# Mutating a nanobody against a Methylosinus blue copper protein

The target is a blue (type 1) copper domain-containing protein from Methylosinus.

Target sequence: MRRRVFFWASLLAMSLSLGPGLAAEVRIENFAFAPVHITVRAGDTVVFVNHDQAPHSIIGAMGKEEIFHSPEHVDEDESFDVTLTRPGEVAFRCGLHSHMSGTITVVP

Starting nanobody, numbered sequentially along the chain: EVQLVESGGGLVQAGGSLRLFCAASGFTVLIPVIAWLRQAPGKRREWVALIESDDKTFYADSVKDRFTISRDNAKNTVSLQMNSLKPEDTAIYFCARVTQYGIDLWGQGTQVTVSS

Here is the predicted structure of the unmutated complex.
């Protein structure tokens, strides 16, 4: 059974926007993000799901501004959700494993 | 031809030690991320150890402090030293090359059997 780790990074936008956002999934498996590049619309939620036995973290930034930071250990079968409200490019990475990174393009 | 070949498997008594080797051909082990995984009969394949291109290492909790992964650039190999072996460590052990897109190359595996 998957255990979902809830994070409140986007609570303000989620509760106030009120339009239904869509969910997109990024899997973490074999020490890689899949996919490494996604495009979503502002208001969409990205769900990172850890299918590895190793723990991972997910840290996202727009330029130098960190916009989300998961718990340090997102364990096997846990997930980390983030609702993205600002258009732009988000670079994300694992804080534990330096080869693991990707991008989210957020369109209006 | 690009390949990984495991060796060093065998039968060992519980509490013993074994060293596995992963030999690369067609590419150098200097840069890529290399992992060891294992699969016991009737179980899913599980991660054991990983060495990053900068030699930072990571281990599954079940093997931490008993297993050591290392890289030998001169021999173009990655090795797994396994100490204090338990019957639960019995499995086929695979080495794998890990890219930003996941594992793109597997070895054929080497059997490790730990008797009680």
């Amino acid at each position: 059974m998957r255990r979902r780790v809830f994070f409140w990074a986007s609570l303000l936008a989620m509760s106030l926007s009120l339009g239904p956002g869509l969910a997109a999934e990024v899997r973490i498996e074999n020490f890689a993000f899949a996919p490494v590049h996604i495009t979503v619309r502002a208001g969409d939620t990205v769900v990172f799901v850890n299918h590895d036995q190793a723990p991972h973290s997910i840290i996202g930034a727009m330029g130098k501004e960190e916009i989300f930071h998961s718990p340090e250990h997102v364990d096997e079968d846990e997930s980390f959700d983030v609702t993205l409200t600002r258009p732009g490019e988000v670079a994300f990475r694992c804080g534990l494993h330096s080869h693991m990174s990707g991008t989210i393009t957020v369109v209006p | 031809e690009v390949q990984l070949v495991e060796s060093g498997g065998g039968l060992v008594q519980a509490g013993g030690s074994l060293r596995l080797f992963c030999a690369a051909s067609g590419f150098t082990v200097l840069i890529p991320v290399i992992a060891w995984l294992r699969q016991a009969p009737g179980k899913r394949r599980e991660w054991v150890a990983l060495i990053e291109s900068d030699d930072k290492t990571f281990y599954a909790d079940s093997v931490k402090d008993r297993f050591t992964i290392s890289r030998d650039n001169a021999k173009n190999t990655v090795s797994l030293q396994m100490n204090s072996l338990k019957p639960e460590d019995t499995a086929i052990y695979f080495c794998a090359r890990v890219t930003q897109y996941g594992i793109d190359l597997w070895g054929q595996g080497t059997q490790v059997t730990v008797s009680s």

All structures and outcomes here were computed, and none rests on a binding measurement.

## Tryptophan in place of Gly102

The first trial put tryptophan in place of the nanobody's Gly102, a CDR3 residue that grazed the target's Asn30 and Ala32. The variant underperformed the starting design in silico. Its position on the target could not be modelled reliably, perhaps because the large indole ring had no room where glycine had sat.

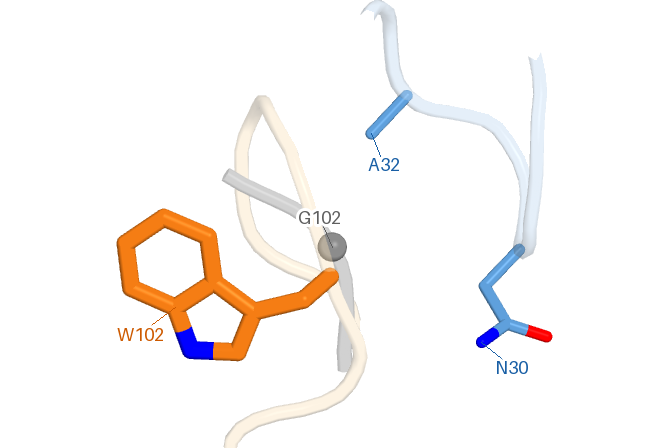
Tryptophan in place of Gly102, overlaid on the earlier pose near Asn30 and Ala32, with the old residue in gray, the new one in orange and the target's residues in blue. These views use one predicted model apiece and draw its polar contacts as dashes; only those that persist from model to model count as bonds in the text.

## Valine in place of Gly102

Valine came next at the same position, again replacing the glycine beside the target's Asn30 and Ala32. Predicted affinity was lower than for the starting design, which remained the incumbent. The binding mode was again uncertain. Even a modest side chain may crowd this spot, or the loop may need a backbone shape that glycine adopts most easily.

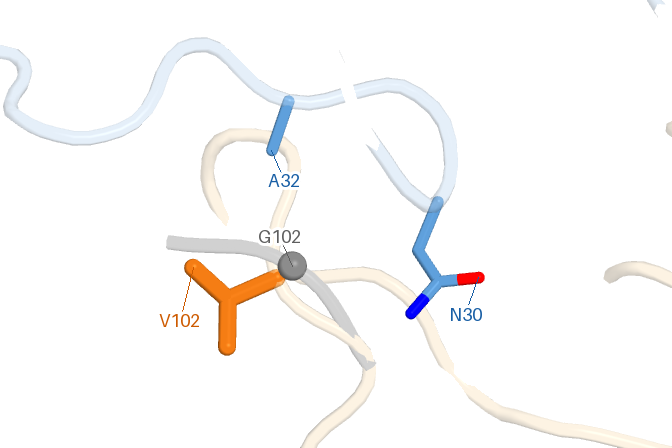
Valine in place of Gly102, overlaid on the earlier pose near the target's Asn30 and Ala32.

## Phenylalanine in place of Leu50

Leu50, in the nanobody's CDR2, rested against the target's Phe31. Phenylalanine in its place was predicted to diminish binding, and no dependable pose emerged. Although two aromatic rings can pair well, this space probably suited the smaller, branched shape of leucine.

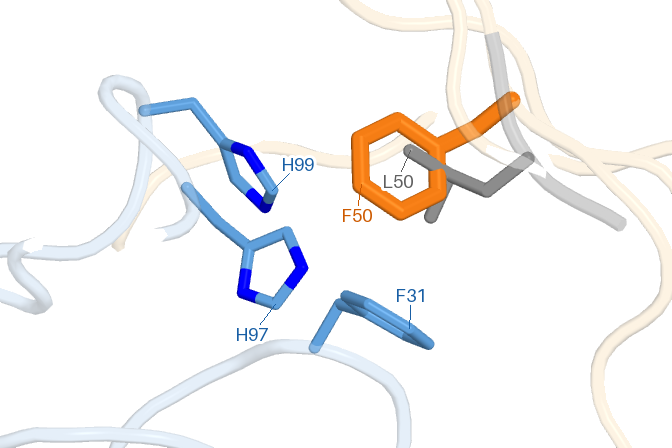
Phenylalanine in place of Leu50, with the target's Phe31, His97 and His99.

## Valine in place of Gln100

This trial put valine in place of Gln100 in CDR3, which lightly brushed the target's Ala32, Phe33, Val36 and His99. The variant outperformed the incumbent in silico, and Val100 was carried forward. Valine kept those light contacts and also skimmed the target's Ser101. A compact, nonpolar side chain may suit this largely hydrophobic patch better than a flexible amide, though the contacts changed too little to confirm it.

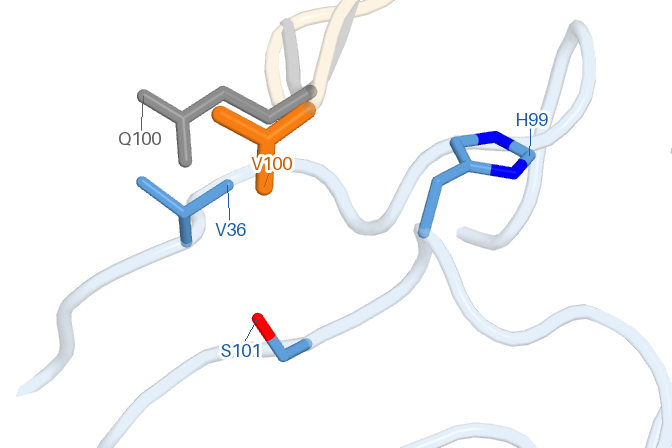
Valine in place of Gln100, with the target's Val36, His99 and Ser101.

## Arginine in place of Glu52

Glu52 in CDR2 lay against the target's His99 and hydrogen-bonded to it. With arginine in its place, predicted affinity was far lower, and the complex could not be modelled with confidence. The mutation exchanged a negatively charged hydrogen-bond acceptor for a longer, positively charged donor, which probably could not partner the histidine in the same way.

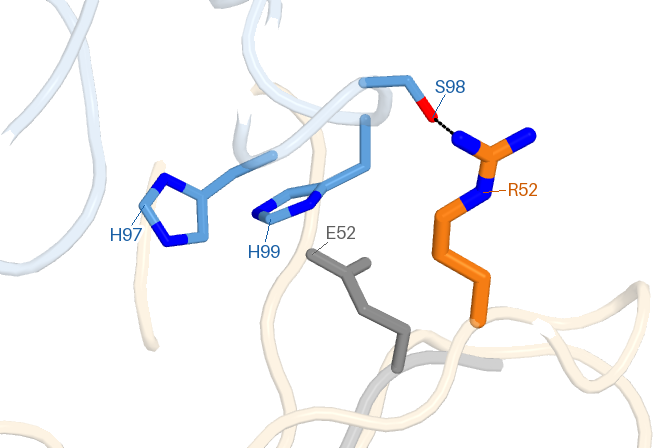
Arginine in place of Glu52, with the target's His97, Ser98 and His99.

## Valine in place of Ile103

Valine in place of Ile103 shortened a CDR3 side chain that leaned on the target's Asn30. This was predicted to diminish binding sharply. No reliable pose was found, so the cause was unclear, but the missing carbon may have been needed to reach Asn30 or to support the loop.

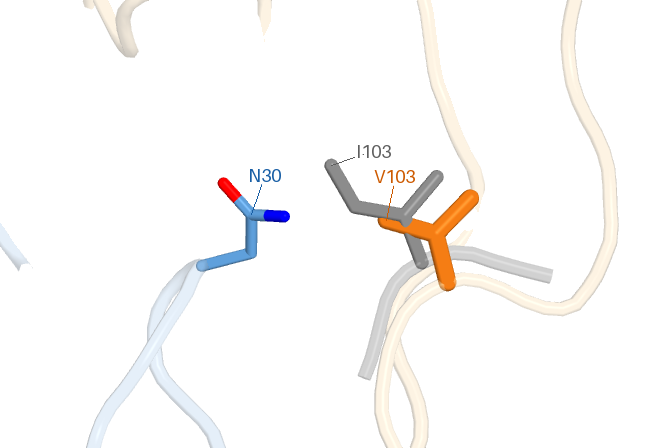
Valine in place of Ile103, with the target's Asn30.

## Glycine in place of Asp55

Asp55 in CDR2 had no lasting contact with the target. The design with glycine in its place underperformed the incumbent in silico. Glycine made no stable contact either, but the nearby Glu52 gained a hydrogen bond to the target's Ser98 and lost its packing against His99. The effect was probably indirect, through a looser or reshaped CDR2.

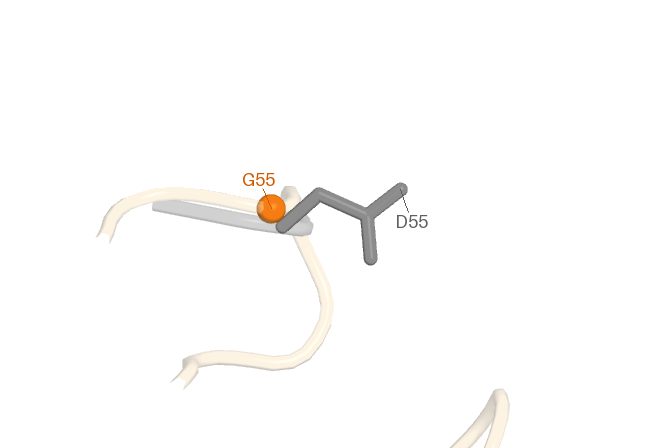
Glycine in place of Asp55, with no target residue close enough to be drawn.

## Phenylalanine in place of Tyr101

Phenylalanine in place of Tyr101 removed the hydroxyl from a CDR3 ring that sat against the target's Val36. Predicted affinity came out lower. The ring still met Val36, and the nanobody's Glu52 picked up a hydrogen bond to the target's Ser98, so the contacts did not explain the loss.

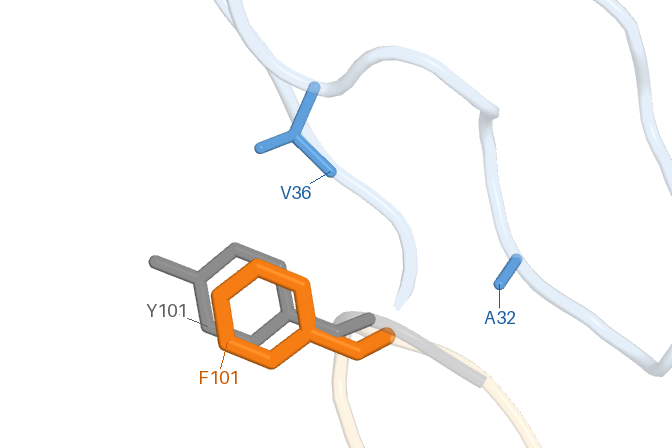
Phenylalanine in place of Tyr101, with the target's Ala32 and Val36.

## Glycine in place of Leu50

Glycine in place of Leu50 took away the CDR2 side chain that met the target's Phe31. In silico, the variant underperformed the incumbent by a wide margin. Its pose was uncertain, but the mutation probably left a cavity beside Phe31. Taken with the phenylalanine trial, this suggested a space that needed filling with a side chain of the appropriate size.

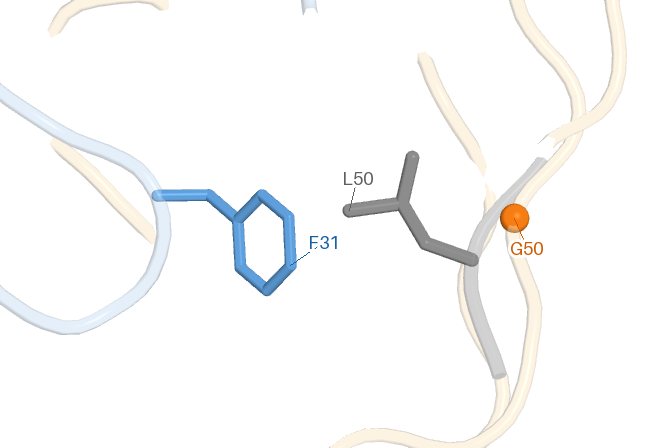
Glycine in place of Leu50, with the target's Phe31.

## Isoleucine in place of Val33

Val33 in CDR1 pressed against the target's His99, and isoleucine in its place added a single carbon. Predicted affinity was much lower, and the nanobody could not be placed reliably. The fit around His99 may have been too snug for even this small addition.

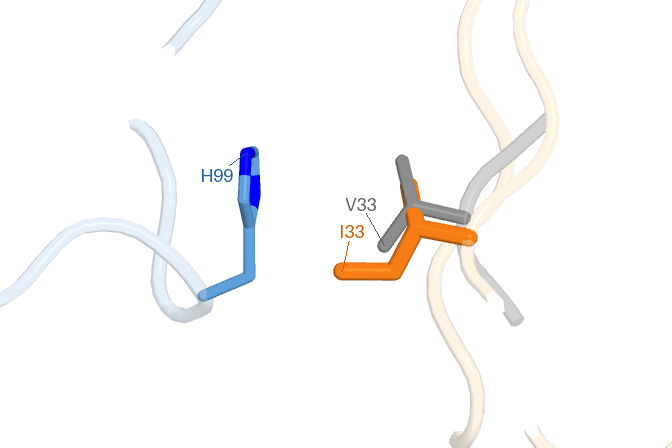
Isoleucine in place of Val33, with the target's His99.

## Aspartate in place of Phe58

Aspartate was tried in place of Phe58, a CDR2 residue whose ring lay across the target's Leu96 and His97. The mutation was predicted to boost binding, and Asp58 joined Val100 in the incumbent. Aspartate gave up the ring's packing and formed a hydrogen bond to His97. A carboxylate is a good acceptor for an imidazole NH, and that pairing appeared to be worth more than the nonpolar contact it replaced.

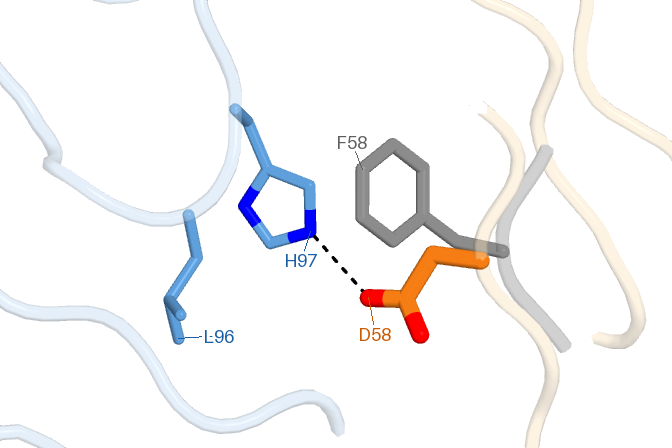
Aspartate in place of Phe58, with the target's Leu96 and His97.

## Leucine in place of Ile103

Leucine in place of Ile103 moved the branch point of the CDR3 side chain touching the target's Asn30. Predicted affinity was essentially unchanged, and the incumbent kept isoleucine. Leucine also rested on Asn30. Since the shorter valine had fared so poorly, size and reach seemed to matter more here than branching.

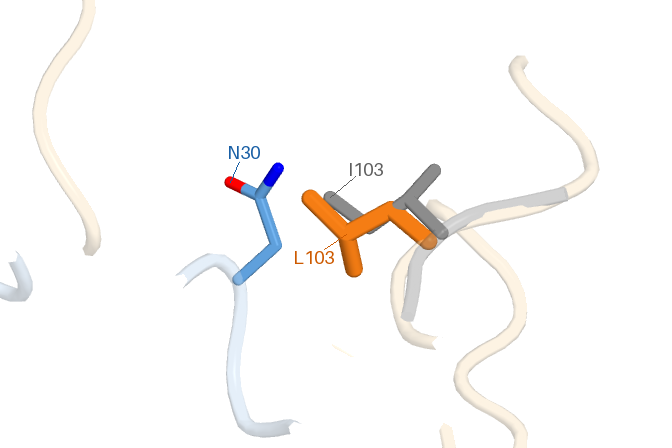
Leucine in place of Ile103, with the target's Asn30.

## Asparagine in place of Asp58

Asp58 in CDR2 was hydrogen-bonded to the target's His97, and asparagine in its place kept the shape while removing the charge. The variant greatly underperformed the incumbent in silico. Asparagine still touched His97 but made no hydrogen bond to it. This suggested that aspartate's advantage over phenylalanine came from the charged acceptor, and that being small and polar was not enough.

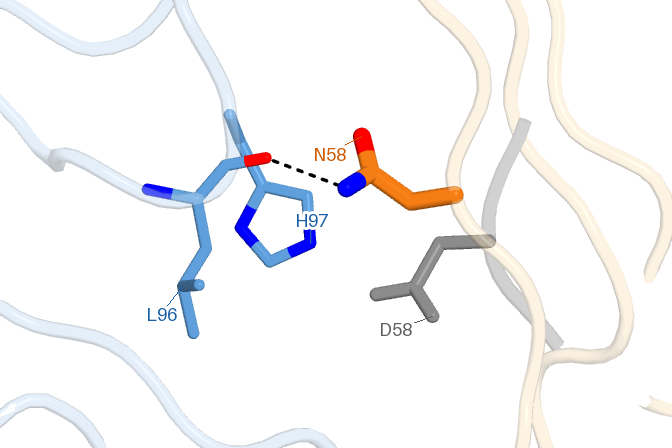
Asparagine in place of Asp58, with the target's Leu96 and His97.

## Glycine in place of Tyr101

Glycine in place of Tyr101 removed the whole CDR3 side chain that contacted the target's Val36. This was predicted to diminish binding. The glycine no longer reached Val36 and only grazed the target's Ala32. Lost packing probably contributed, but phenylalanine had kept that contact and also fallen short, so the complete tyrosine side chain seemed to matter.

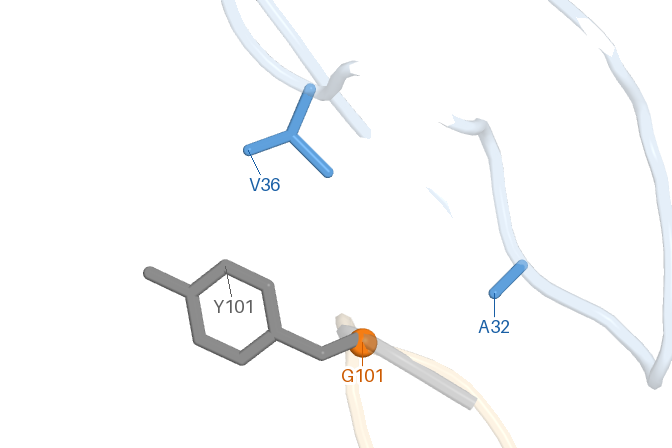
Glycine in place of Tyr101, with the target's Ala32 and Val36.

## Aspartate in place of Glu52

In the incumbent, Glu52 of CDR2 now lay against the target's His97 and hydrogen-bonded to the backbone of Ser98 and to both the backbone and side chain of His99. Aspartate in its place gave a lower predicted affinity. It made only a faint contact with Ser98, and the hydrogen bonds were gone. The charge was the same, so the shorter side chain most likely could not reach these partners.

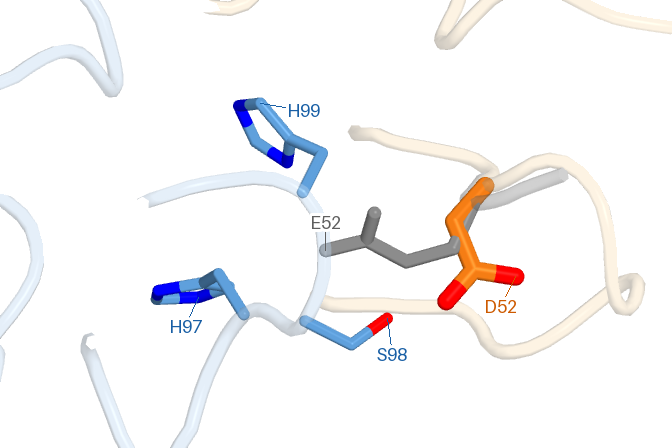
Aspartate in place of Glu52, with the target's His97, Ser98 and His99.

## Tyrosine in place of Gly102

Tyrosine was put in place of Gly102, where CDR3 passed close to the target's Asn30 and Ala32. The mutation was predicted to diminish binding severely, and the model settled on no trustworthy arrangement. As with tryptophan and valine, lack of room or a distorted loop was the likely cause.

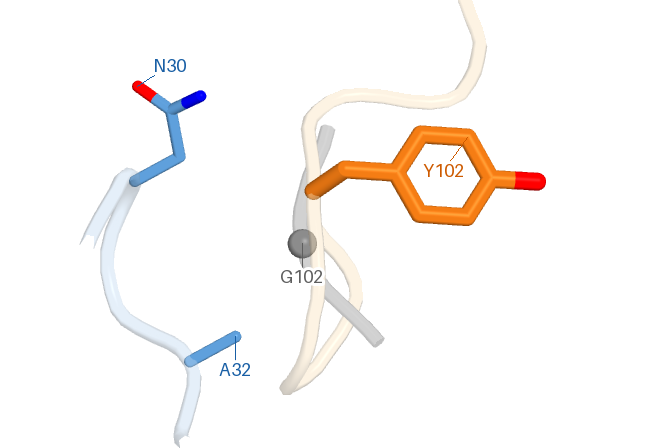
Tyrosine in place of Gly102, overlaid on the earlier pose near the target's Asn30 and Ala32.

## Arginine in place of Leu50

Arginine in place of Leu50 brought a long, charged side chain to the CDR2 position facing the target's Phe31. Predicted affinity was far lower than the incumbent's, with no reliable pose. Burying a charge is costly, and arginine, like phenylalanine and glycine, probably failed to reproduce leucine's close nonpolar fit.

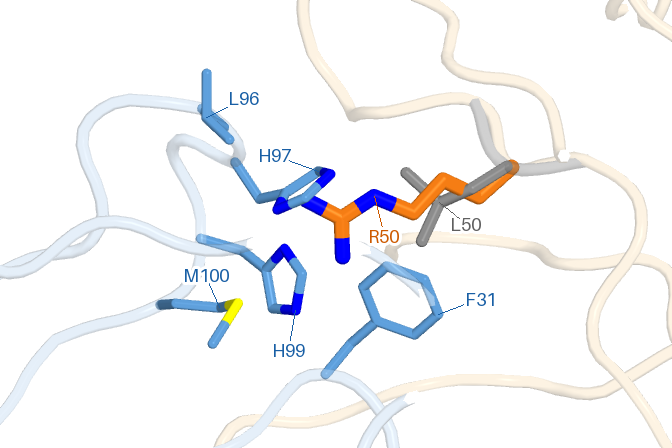
Arginine in place of Leu50, overlaid on the earlier pose near the target's Phe31, Leu96, His97, His99 and Met100.

## Arginine in place of Gly102

Arginine was also tried in place of Gly102, the CDR3 residue skimming the target's Asn30 and Ala32. This design underperformed heavily in silico, and its placement remained unresolved. Aromatic, branched and flexible charged side chains had all done worse than glycine, which pointed to a limit of space or backbone geometry.

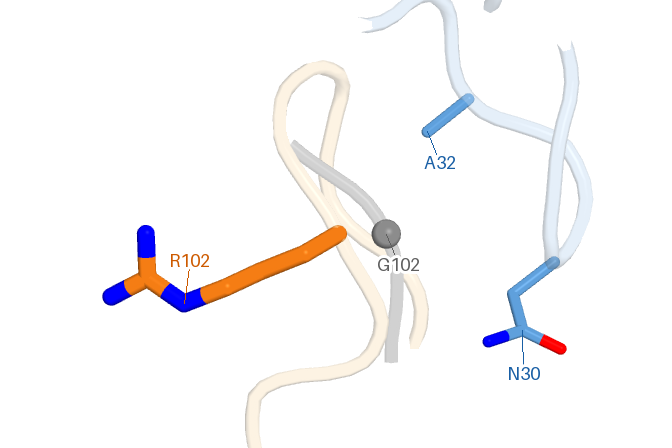
Arginine in place of Gly102, with the target's Asn30 and Ala32.

## Valine in place of Ile34

Valine in place of Ile34 trimmed a CDR1 residue that made no sustained contact with the target. The variant outperformed the incumbent in silico, and Val34 was kept. Valine made no lasting target contact either, but the nanobody's Leu50 now also met the target's His97. A small repacking within the nanobody may have let its binding face sit more closely.

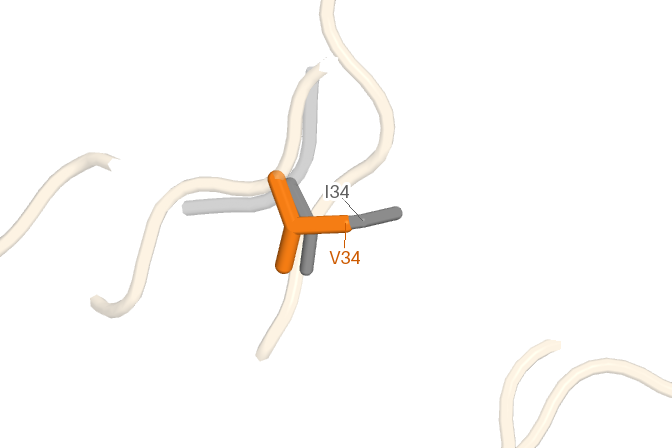
Valine in place of Ile34, with no target residue close enough to be drawn.

## The resulting design

The best design overall carried valine in place of Ile34, aspartate in place of Phe58 and valine in place of Gln100. Its predicted affinity was far higher than the starting design's, although the modelled interface was only moderately confident.

Final sequence: EVQLVESGGGLVQAGGSLRLFCAASGFTVLIPVVAWLRQAPGKRREWVALIESDDKTDYADSVKDRFTISRDNAKNTVSLQMNSLKPEDTAIYFCARVTVYGIDLWGQGTQVTVSS

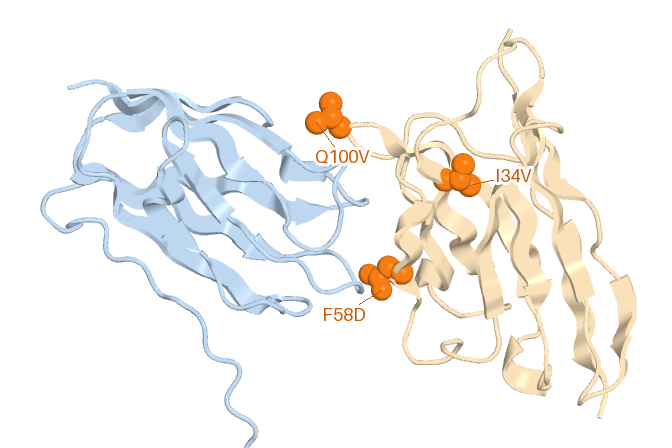
The whole final complex, with the target in pale blue, the nanobody in pale orange and the side chains that differ from the start as orange spheres.

## What this target wants from a binder

The predictions favored carboxylates facing the target's loop from His97 to His99. The nanobody's Glu52 had the length to hydrogen-bond with Ser98 and His99, while Asp58 paired with His97. Shortening or reversing the charge of the former, or neutralizing the latter, lowered predicted affinity.

Around these, the models preferred closely sized nonpolar side chains on the nanobody: Val33 against the target's His99, Leu50 against Phe31 and His97, and isoleucine or leucine at 103 against Asn30. In CDR3 they also favored a compact valine at 100, tyrosine at 101 against the target's Val36, and glycine at 102.

Other nanobody contacts went untested. Framework Arg44 formed a salt bridge with the target's Glu76 and touched Gln53. Framework Trp47 lay against Phe31 and Ala54 and made a backbone hydrogen bond with Gln53, and Val98 in CDR3 met His99.

Nanobody residues without direct contacts mattered too, with the predictions favoring valine at 34 and aspartate over glycine at 55. They argued most strongly against adding a side chain at 102, enlarging Val33, shortening Ile103, removing the side chain at 50, placing arginine at 50 or 52, and swapping Asp58 for its neutral amide.